Designing a minibinder against a bacterial VapC family toxin

The target is a bacterial VapC family toxin from a type II toxin-antitoxin system.

Target sequence: MNGTNAILDSNIIIYLSKGILHEKILLEKYQRFYVSIITYIEVLGYKFQSNEEKSLVERLFDKFEIIPIDMNIATIAIEIRQQKKIKLPDALILATAKKFNADLITNNIADFENIEDSISIIKP

Starting binder sequence: SLMERLREALEAAGKYEDYLAIREAHESGMDVPEAIMEALMDSPEKMEALNIAGRVLREWVEEQ

Modelled complex:
Amino acid sequence: MNGTNAILDSNIIIYLSKGILHEKILLEKYQRFYVSIITYIEVLGYKFQSNEEKSLVERLFDKFEIIPIDMNIATIAIEIRQQKKIKLPDALILATAKKFNADLITNNIADFENIEDSISIIKP
Amino acid sequence: SLMERLREALEAAGKYEDYLAIREAHESGMDVPEAIMEALMDSPEKMEALNIAGRVLREWVEEQ
């Protein structure tokens, strides 16, 4: 079922809120959307220029499944960091993608490429 | 208040020091989500506190 699940990073959610990326493009390829709890906190800390953008982001989160860091995800992230140099938050996002057999949707492929071969890194 | 809810949840979980770190960042001028990230991100031992803080933040936002 690869290609039906997607995990979104912070920049993607911000782009959706600004209308730079349209959710239709993602809905044509994916059925379920996940975000890590880390991504949720990071986006809520973003300084939006308008209350309209912030409200849209909050509505978008109603459509996504927000995933906490459980021991399975933590273990996967630790294993990734033992093999590759990557920041802990990024390793946790990749670990979440691995747990849910999801593609990682990001504009910043460079942070994630060549880290975990089992996960597809997709620039929308 | 959101900070009071964070204190209650983190203290109940034995994570009062994590609450204090969040409070210190918040008092320096960060809003609460920024303070949570500043205090808890990049620390593997703080993953449970991060989960708790995220849940509290989500519940607060949904109560509007």
């Amino acid at each position: 079922m690869n290609g039906t699940n997607a995990i979104l990073d912070s920049n993607i959610i911000i782009y959706l809120s600004k209308g730079i990326l349209h959710e239709k493009i993602l809905l044509e390829k994916y059925q379920r959307f996940y975000v890590s709890i880390i991504t949720y906190i990071e986006v809520l800390g973003y300084k939006f220029q308008s209350n309209e953008e912030k409200s849209l982001v909050e509505r978008l989160f109603d459509k996504f499944e927000i995933i906490p860091i459980d021991m399975n995800i933590a273990t996967i992230a630790i294993e990734i960091r033992q093999q590759k140099k990557i920041k802990l938050p990024d390793a946790l996002i990749l670990a979440t993608a691995k747990k849910f057999n999801a593609d990682l949707i990001t504009n910043n492929i460079a942070d994630f490429e060549n880290i975990e071969d089992s996960i597809s890194i997709i620039k929308p | 208040s959101l900070m009071e809810r964070l204190r209650e949840a983190l203290e109940a979980a034995g994570k009062y020091e994590d609450y204090l770190a969040i409070r210190e960042a918040h008092e320096s001028g960060m809003d609460v989500p920024e303070a949570i990230m500043e205090a808890l991100m990049d620390s593997p031992e703080k993953m449970e506190a991060l989960n708790i803080a995220g849940r509290v933040l989500r519940e607060w936002v949904e109560e509007q």

All structures and outcomes described here are computed predictions, plausible but untested by experiment.

The first candidate is D31E+R58Q. Relative to the parent, meaning the best design so far, it is predicted to be a much poorer binder. Binder loop residue Asp31 forms a salt bridge with target Lys47, while Arg58, in helix 4, rests against target Tyr40 and Ile66. Glutamate keeps the charge but lengthens the side chain, and glutamine is shorter than arginine and neutral. With no reliable pose, neither replacement can be singled out.

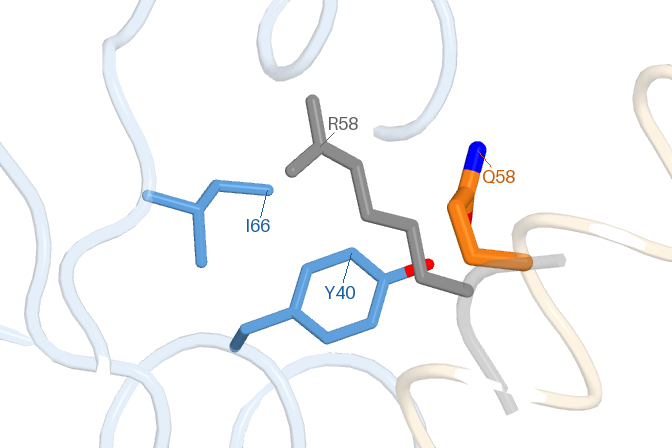
R58Q overlaid on the parent's pose near target Tyr40 and Ile66, with the old side chain gray, the new one orange and target residues blue. Dashes in these pictures mark polar contacts in a single prediction; the text counts only contacts that most of the models share.

With R58P, predicted affinity falls sharply, and the model cannot place the binder confidently. Proline lacks arginine's reach toward target Tyr40 and Ile66 and probably also distorts helix 4.

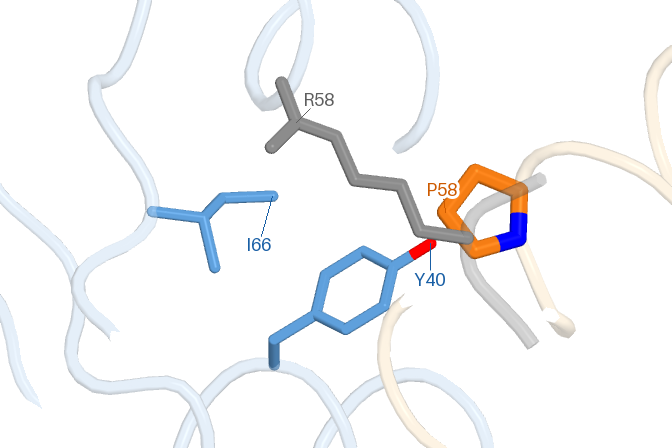
R58P beside target Tyr40 and Ile66.

When D31N+P33K is assessed, it is predicted to bind far less strongly than the parent, with no dependable pose. Asparagine removes the charge that pairs with target Lys47. In helix 3, lysine replaces a compact proline that sits against target Leu44 and Gly45, and its positive charge may be unwelcome near Lys47.

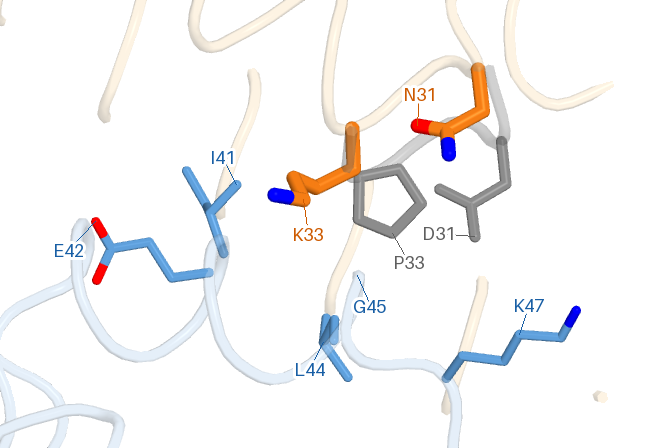
D31N+P33K near target Leu44, Gly45 and Lys47.

Relative to the parent, L50I+E62A makes a much better predicted binder. Both positions are in helix 4. Leu50 touches target Ile38 and Ile41, whereas Ile50 touches Ile69, and binder Met41 shifts from target Pro89 to Ile41. Binder Glu62 lies near the like-charged target Asp62, while Ala62 makes no lasting contact. Relief of that repulsion is a plausible benefit, though repacking may also contribute. This candidate becomes the parent.

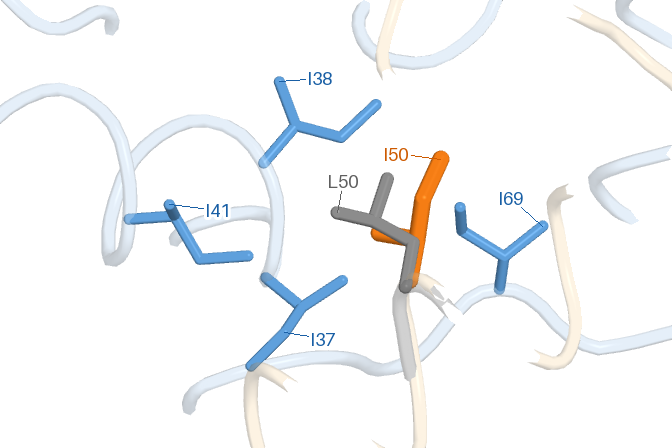
L50I among target Ile37, Ile38, Ile41 and Ile69.

The M37N variant's predicted affinity is about unchanged. In helix 3, Met37 lies against target Ile41 and Glu42. Asparagine keeps the Ile41 contact and hydrogen-bonds to that residue's backbone, but binder Pro33 loses target Gly45 and binder Leu57 loses Ile41. The new bond may simply offset the lost packing. The parent stays.

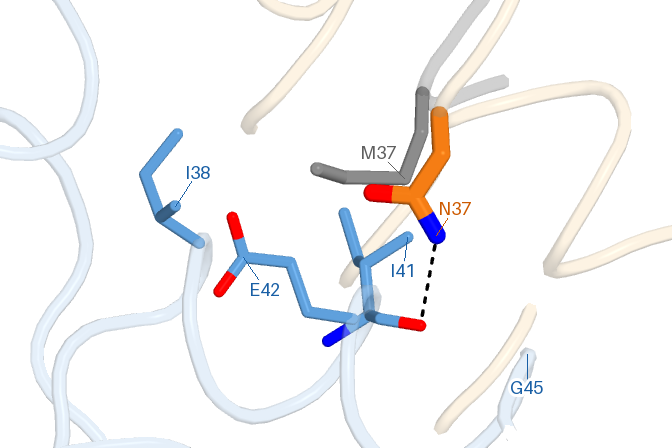
M37N near target Ile41 and Glu42.

Assessed next, L57K+R58V is expected to bind far more weakly than the parent, and its pose is uncertain. Binder Leu57, in helix 4, covers target Tyr40, Ile41 and Leu44. Lysine would bring a charge to this hydrophobic patch, while valine is probably too short to maintain Arg58's contacts.

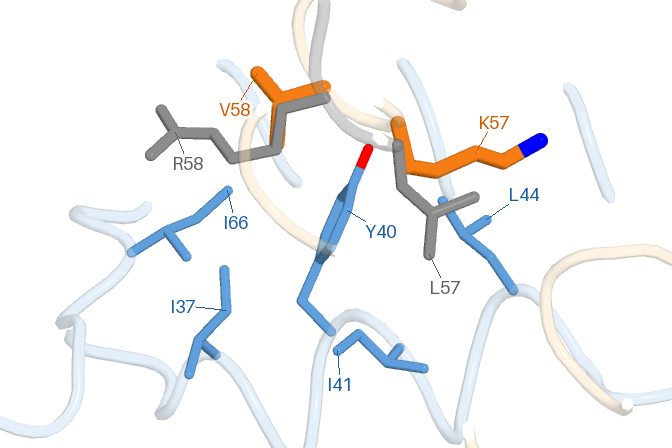
L57K+R58V facing target Tyr40, Ile41, Leu44 and Ile66.

Compared with the parent, S43P+L57Y gives a much poorer predicted binder that cannot be placed reliably. Binder Ser43 only grazes target Leu88, but proline could constrain its loop. Tyrosine may be too bulky for the space that Leu57 occupies.

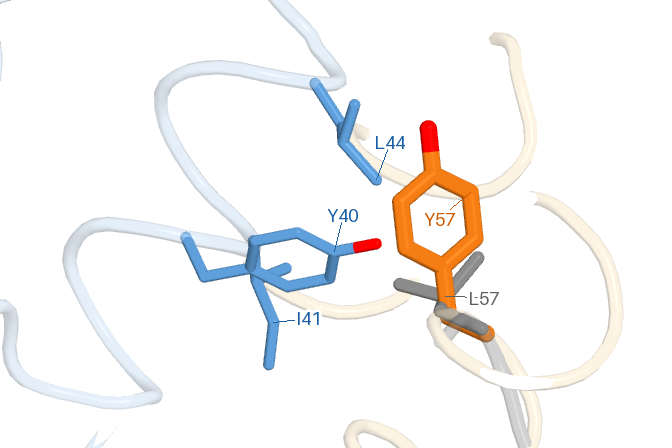
L57Y overlaid on the parent's pose near target Tyr40, Ile41 and Leu44.

For I36F+L57Q, predicted affinity drops steeply, and no trustworthy pose emerges. Both original binder residues touch target Ile41, with Ile36 approaching from helix 3. Phenylalanine could crowd that contact, and glutamine would make it more polar.

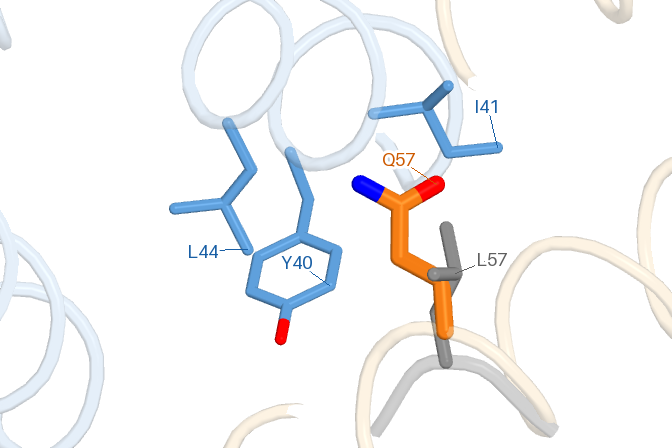
L57Q beside target Tyr40, Ile41 and Leu44.

In the model, M37L+N51G binds far less strongly than the parent and has no clear pose. Leucine puts a branched side chain where flexible Met37 meets target Ile41 and Glu42. Binder Asn51, in helix 4, touches target Pro68 and Ile69 and hydrogen-bonds to the Ile69 backbone. Glycine removes that side chain and may loosen the helix.

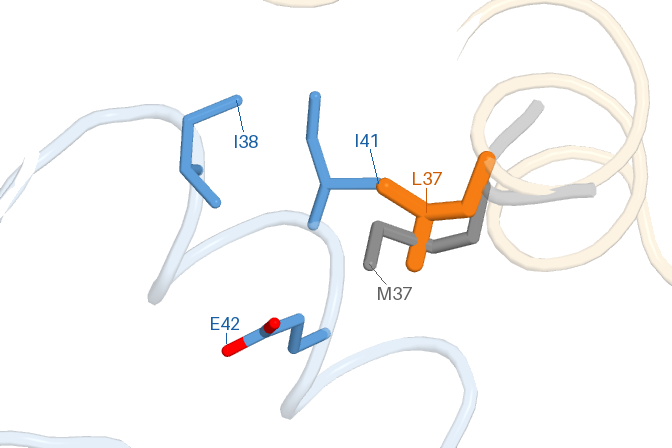
M37L near target Ile38, Ile41 and Glu42.

Relative to the parent, M41L+P44Y makes a better predicted binder. In helix 4, Pro44 touches only target Leu88, whereas Tyr44 also reaches Ala77 and Ile78. In the preceding loop, Leu41 keeps methionine's contact with target Ile38 and trades Ile41 for Pro89. Binder Met37 gains target Ile38 and Val61 gains Leu44, while Asn51 loses its packing against Ile69. The ring's wider coverage is an attractive explanation, but it is not tested alone. Both replacements are carried forward.

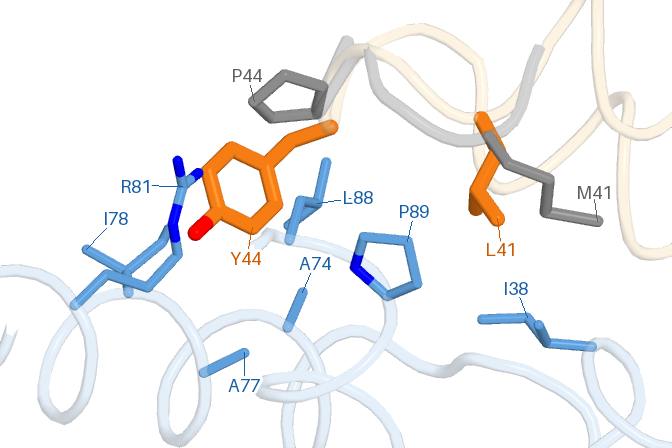
M41L+P44Y near target Ile38, Ala77, Ile78, Leu88 and Pro89.

The Y44F+L57G variant's predicted affinity decreases greatly. The binder shifts, neither new residue holds a steady contact, and binder Val61 leaves target Leu44. Phenylalanine lacks only tyrosine's hydroxyl, whereas glycine removes the whole side chain covering target Ile41 and Leu44. That makes L57G the likelier cause, although the two are not separated.

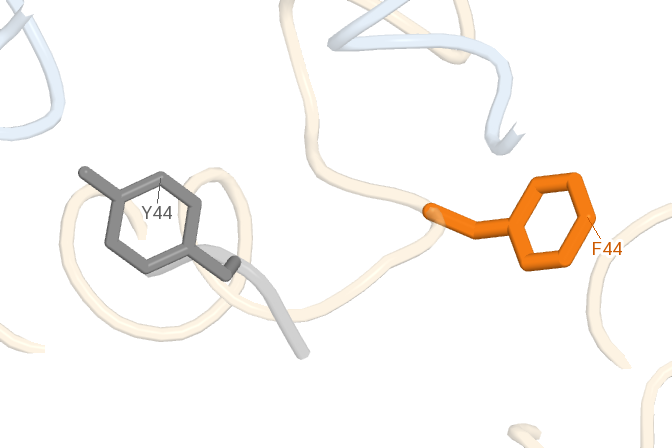
Y44F, with the parent overlaid on the new pose and no target residue close enough to draw.

On assessment, P33V+N51L is predicted to bind much more weakly than the parent, without a credible pose. Valine changes the shape that binder Pro33 presents to target Ile41, Leu44 and Gly45. Leucine resembles Asn51 in size but cannot make its hydrogen bond to the target's Ile69 backbone.

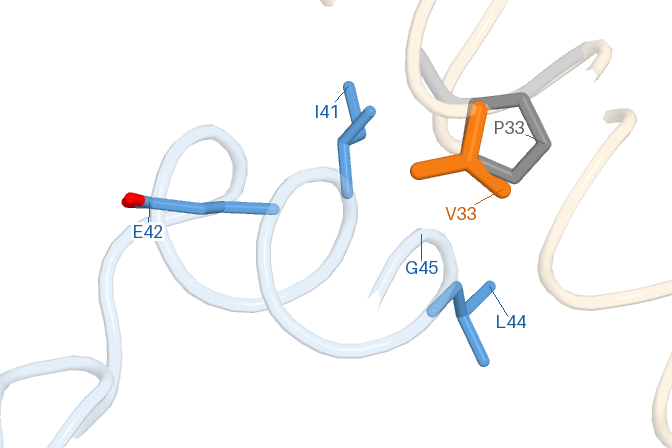
P33V overlaid on the parent's pose near target Ile41, Leu44 and Gly45.

Set against the parent, M47F+R58N yields a poorer predicted binder. In helix 4, Phe47 keeps methionine's contacts with target Ile69 and Ala74 and adds Asp70 and Met71. Asn58 touches and hydrogen-bonds to target Tyr40 but loses Ile66. Contact with target Ile38 passes from binder Met37 to Ile50. The shorter reach at position 58 or the ring's fit at 47 may outweigh the added contacts, so the parent stays.

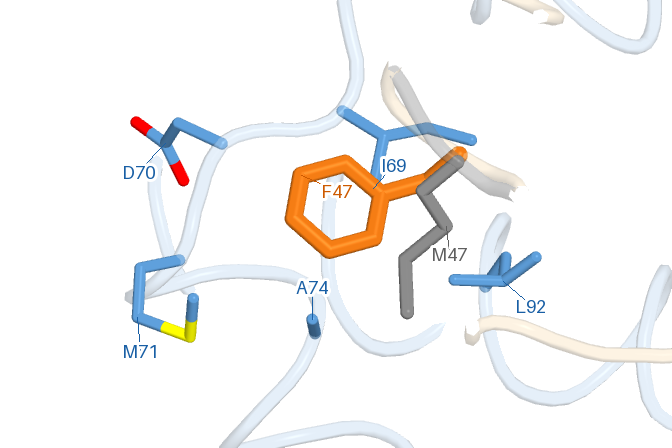
M47F near target Ile69, Asp70, Met71 and Ala74.

With P33R+S43M, computed affinity declines sharply and the binder's placement is unresolved. Arginine puts a long, charged side chain where proline nestles against target Ile41, Leu44 and Gly45. Methionine also adds bulk to the loop near target Leu88, so either could be responsible.

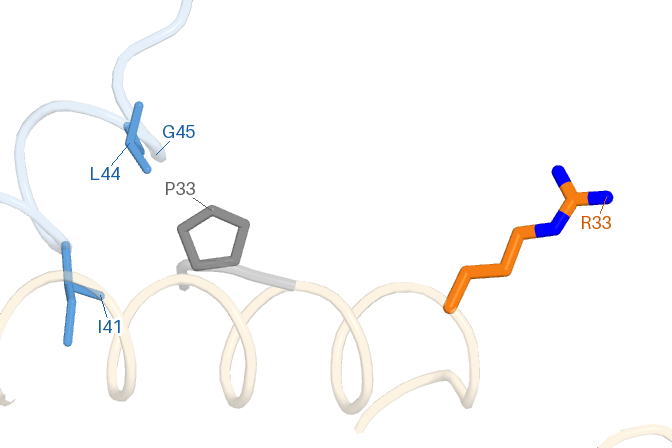
P33R overlaid on the parent's pose near target Ile41, Leu44 and Gly45.

Assessed on its own, D31S is predicted to bind more strongly than the parent. The loop gives up its salt bridge with target Lys47, and Ser31 only brushes Gly45. Binder Asn51 regains packing against target Ile69, while Val61 loses Leu44. These contacts do not clearly explain the gain, but they suggest this salt bridge is dispensable. The candidate becomes the parent.

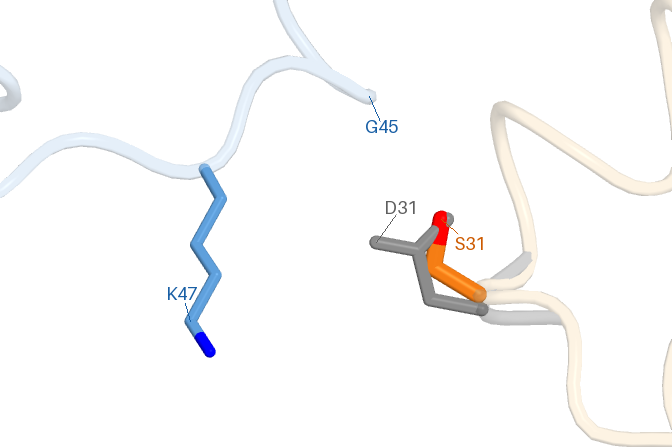
D31S near target Gly45 and Lys47.

Relative to the parent, E34I+Y44F produces a far poorer predicted binder, with no reliable pose. Binder Glu34, in helix 3, only skims target Gly45 here, but it pairs with Lys47 in the starting design. Isoleucine rules out that pairing, which might matter more with Asp31 gone. Phenylalanine retains the ring facing target Ile78 and Leu88, though its effect is not isolated.

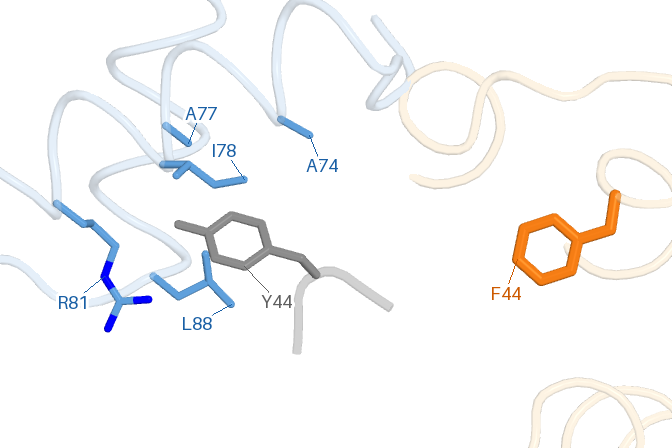
Y44F overlaid on the parent's pose near target Ala77, Ile78 and Leu88.

The L41D+Y44F variant's predicted affinity increases. Binder Asp41 keeps leucine's contact with target Pro89 but releases Ile38, which binder Ile50 now touches. Phe44 retains target Ile78 and Leu88 and adds Ala77 and Arg81, and binder Glu34 settles against Gly45. Neither replacement can take sole credit. Phenylalanine is evidently tolerated here, which points toward L57G and E34I as the trouble in the earlier pairs. Both replacements are kept.

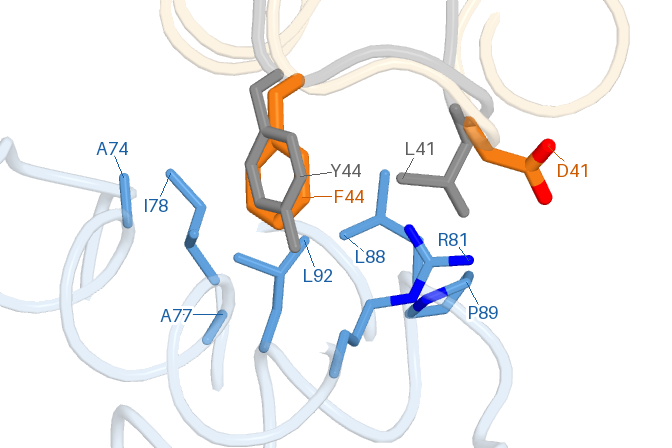
L41D+Y44F near target Ala77, Ile78, Arg81, Leu88 and Pro89.

This last candidate is the best overall. It differs from the start by D31S+M41D+P44F+L50I+E62A, has a confidently modelled interface and is predicted to bind far better.

Final binder sequence: SLMERLREALEAAGKYEDYLAIREAHESGMSVPEAIMEALDDSFEKMEAINIAGRVLREWVAEQ

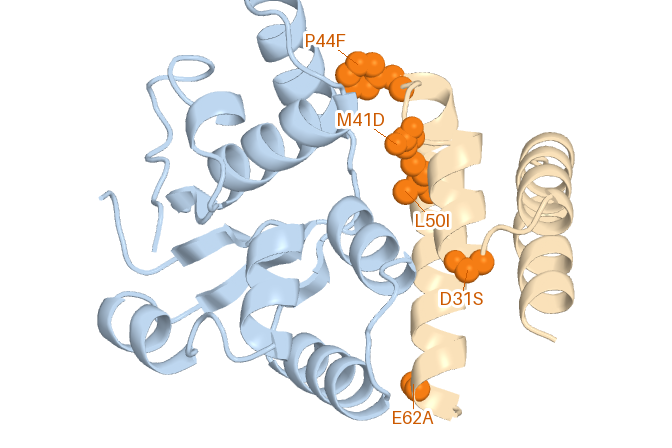
The final complex, with the target pale blue, the binder pale orange and side chains that differ from the start as orange spheres.

The predictions favor hydrophobic coverage of the target helix bearing Ile38, Ile41, Leu44 and Gly45. The binder supplies this with compact Pro33 and with Ile36, Met37, Ile50 and Leu57, although asparagine does about as well at 37. They also favor an aromatic ring at binder position 44 against target Ala77, Ile78, Arg81 and Leu88, with Met47 nearby on target Ile69 and Leu92.

Among the binder's polar residues, the predictions support keeping Asn51 for its hydrogen bond to the target's Ile69 backbone, Glu34 for its salt bridge with target Lys47 in the final model, and the long Arg58 across target Tyr40 and Ile66. Serine suits loop position 31, and aspartate is accepted at 41.

They argue against proline at binder position 58 and, less directly, against a negative charge at 62 facing target Asp62. Every candidate that replaces Pro33, Asn51, Leu57 or Arg58 fares worse in the model, so these are best preserved, bearing in mind that only Arg58 is tested alone.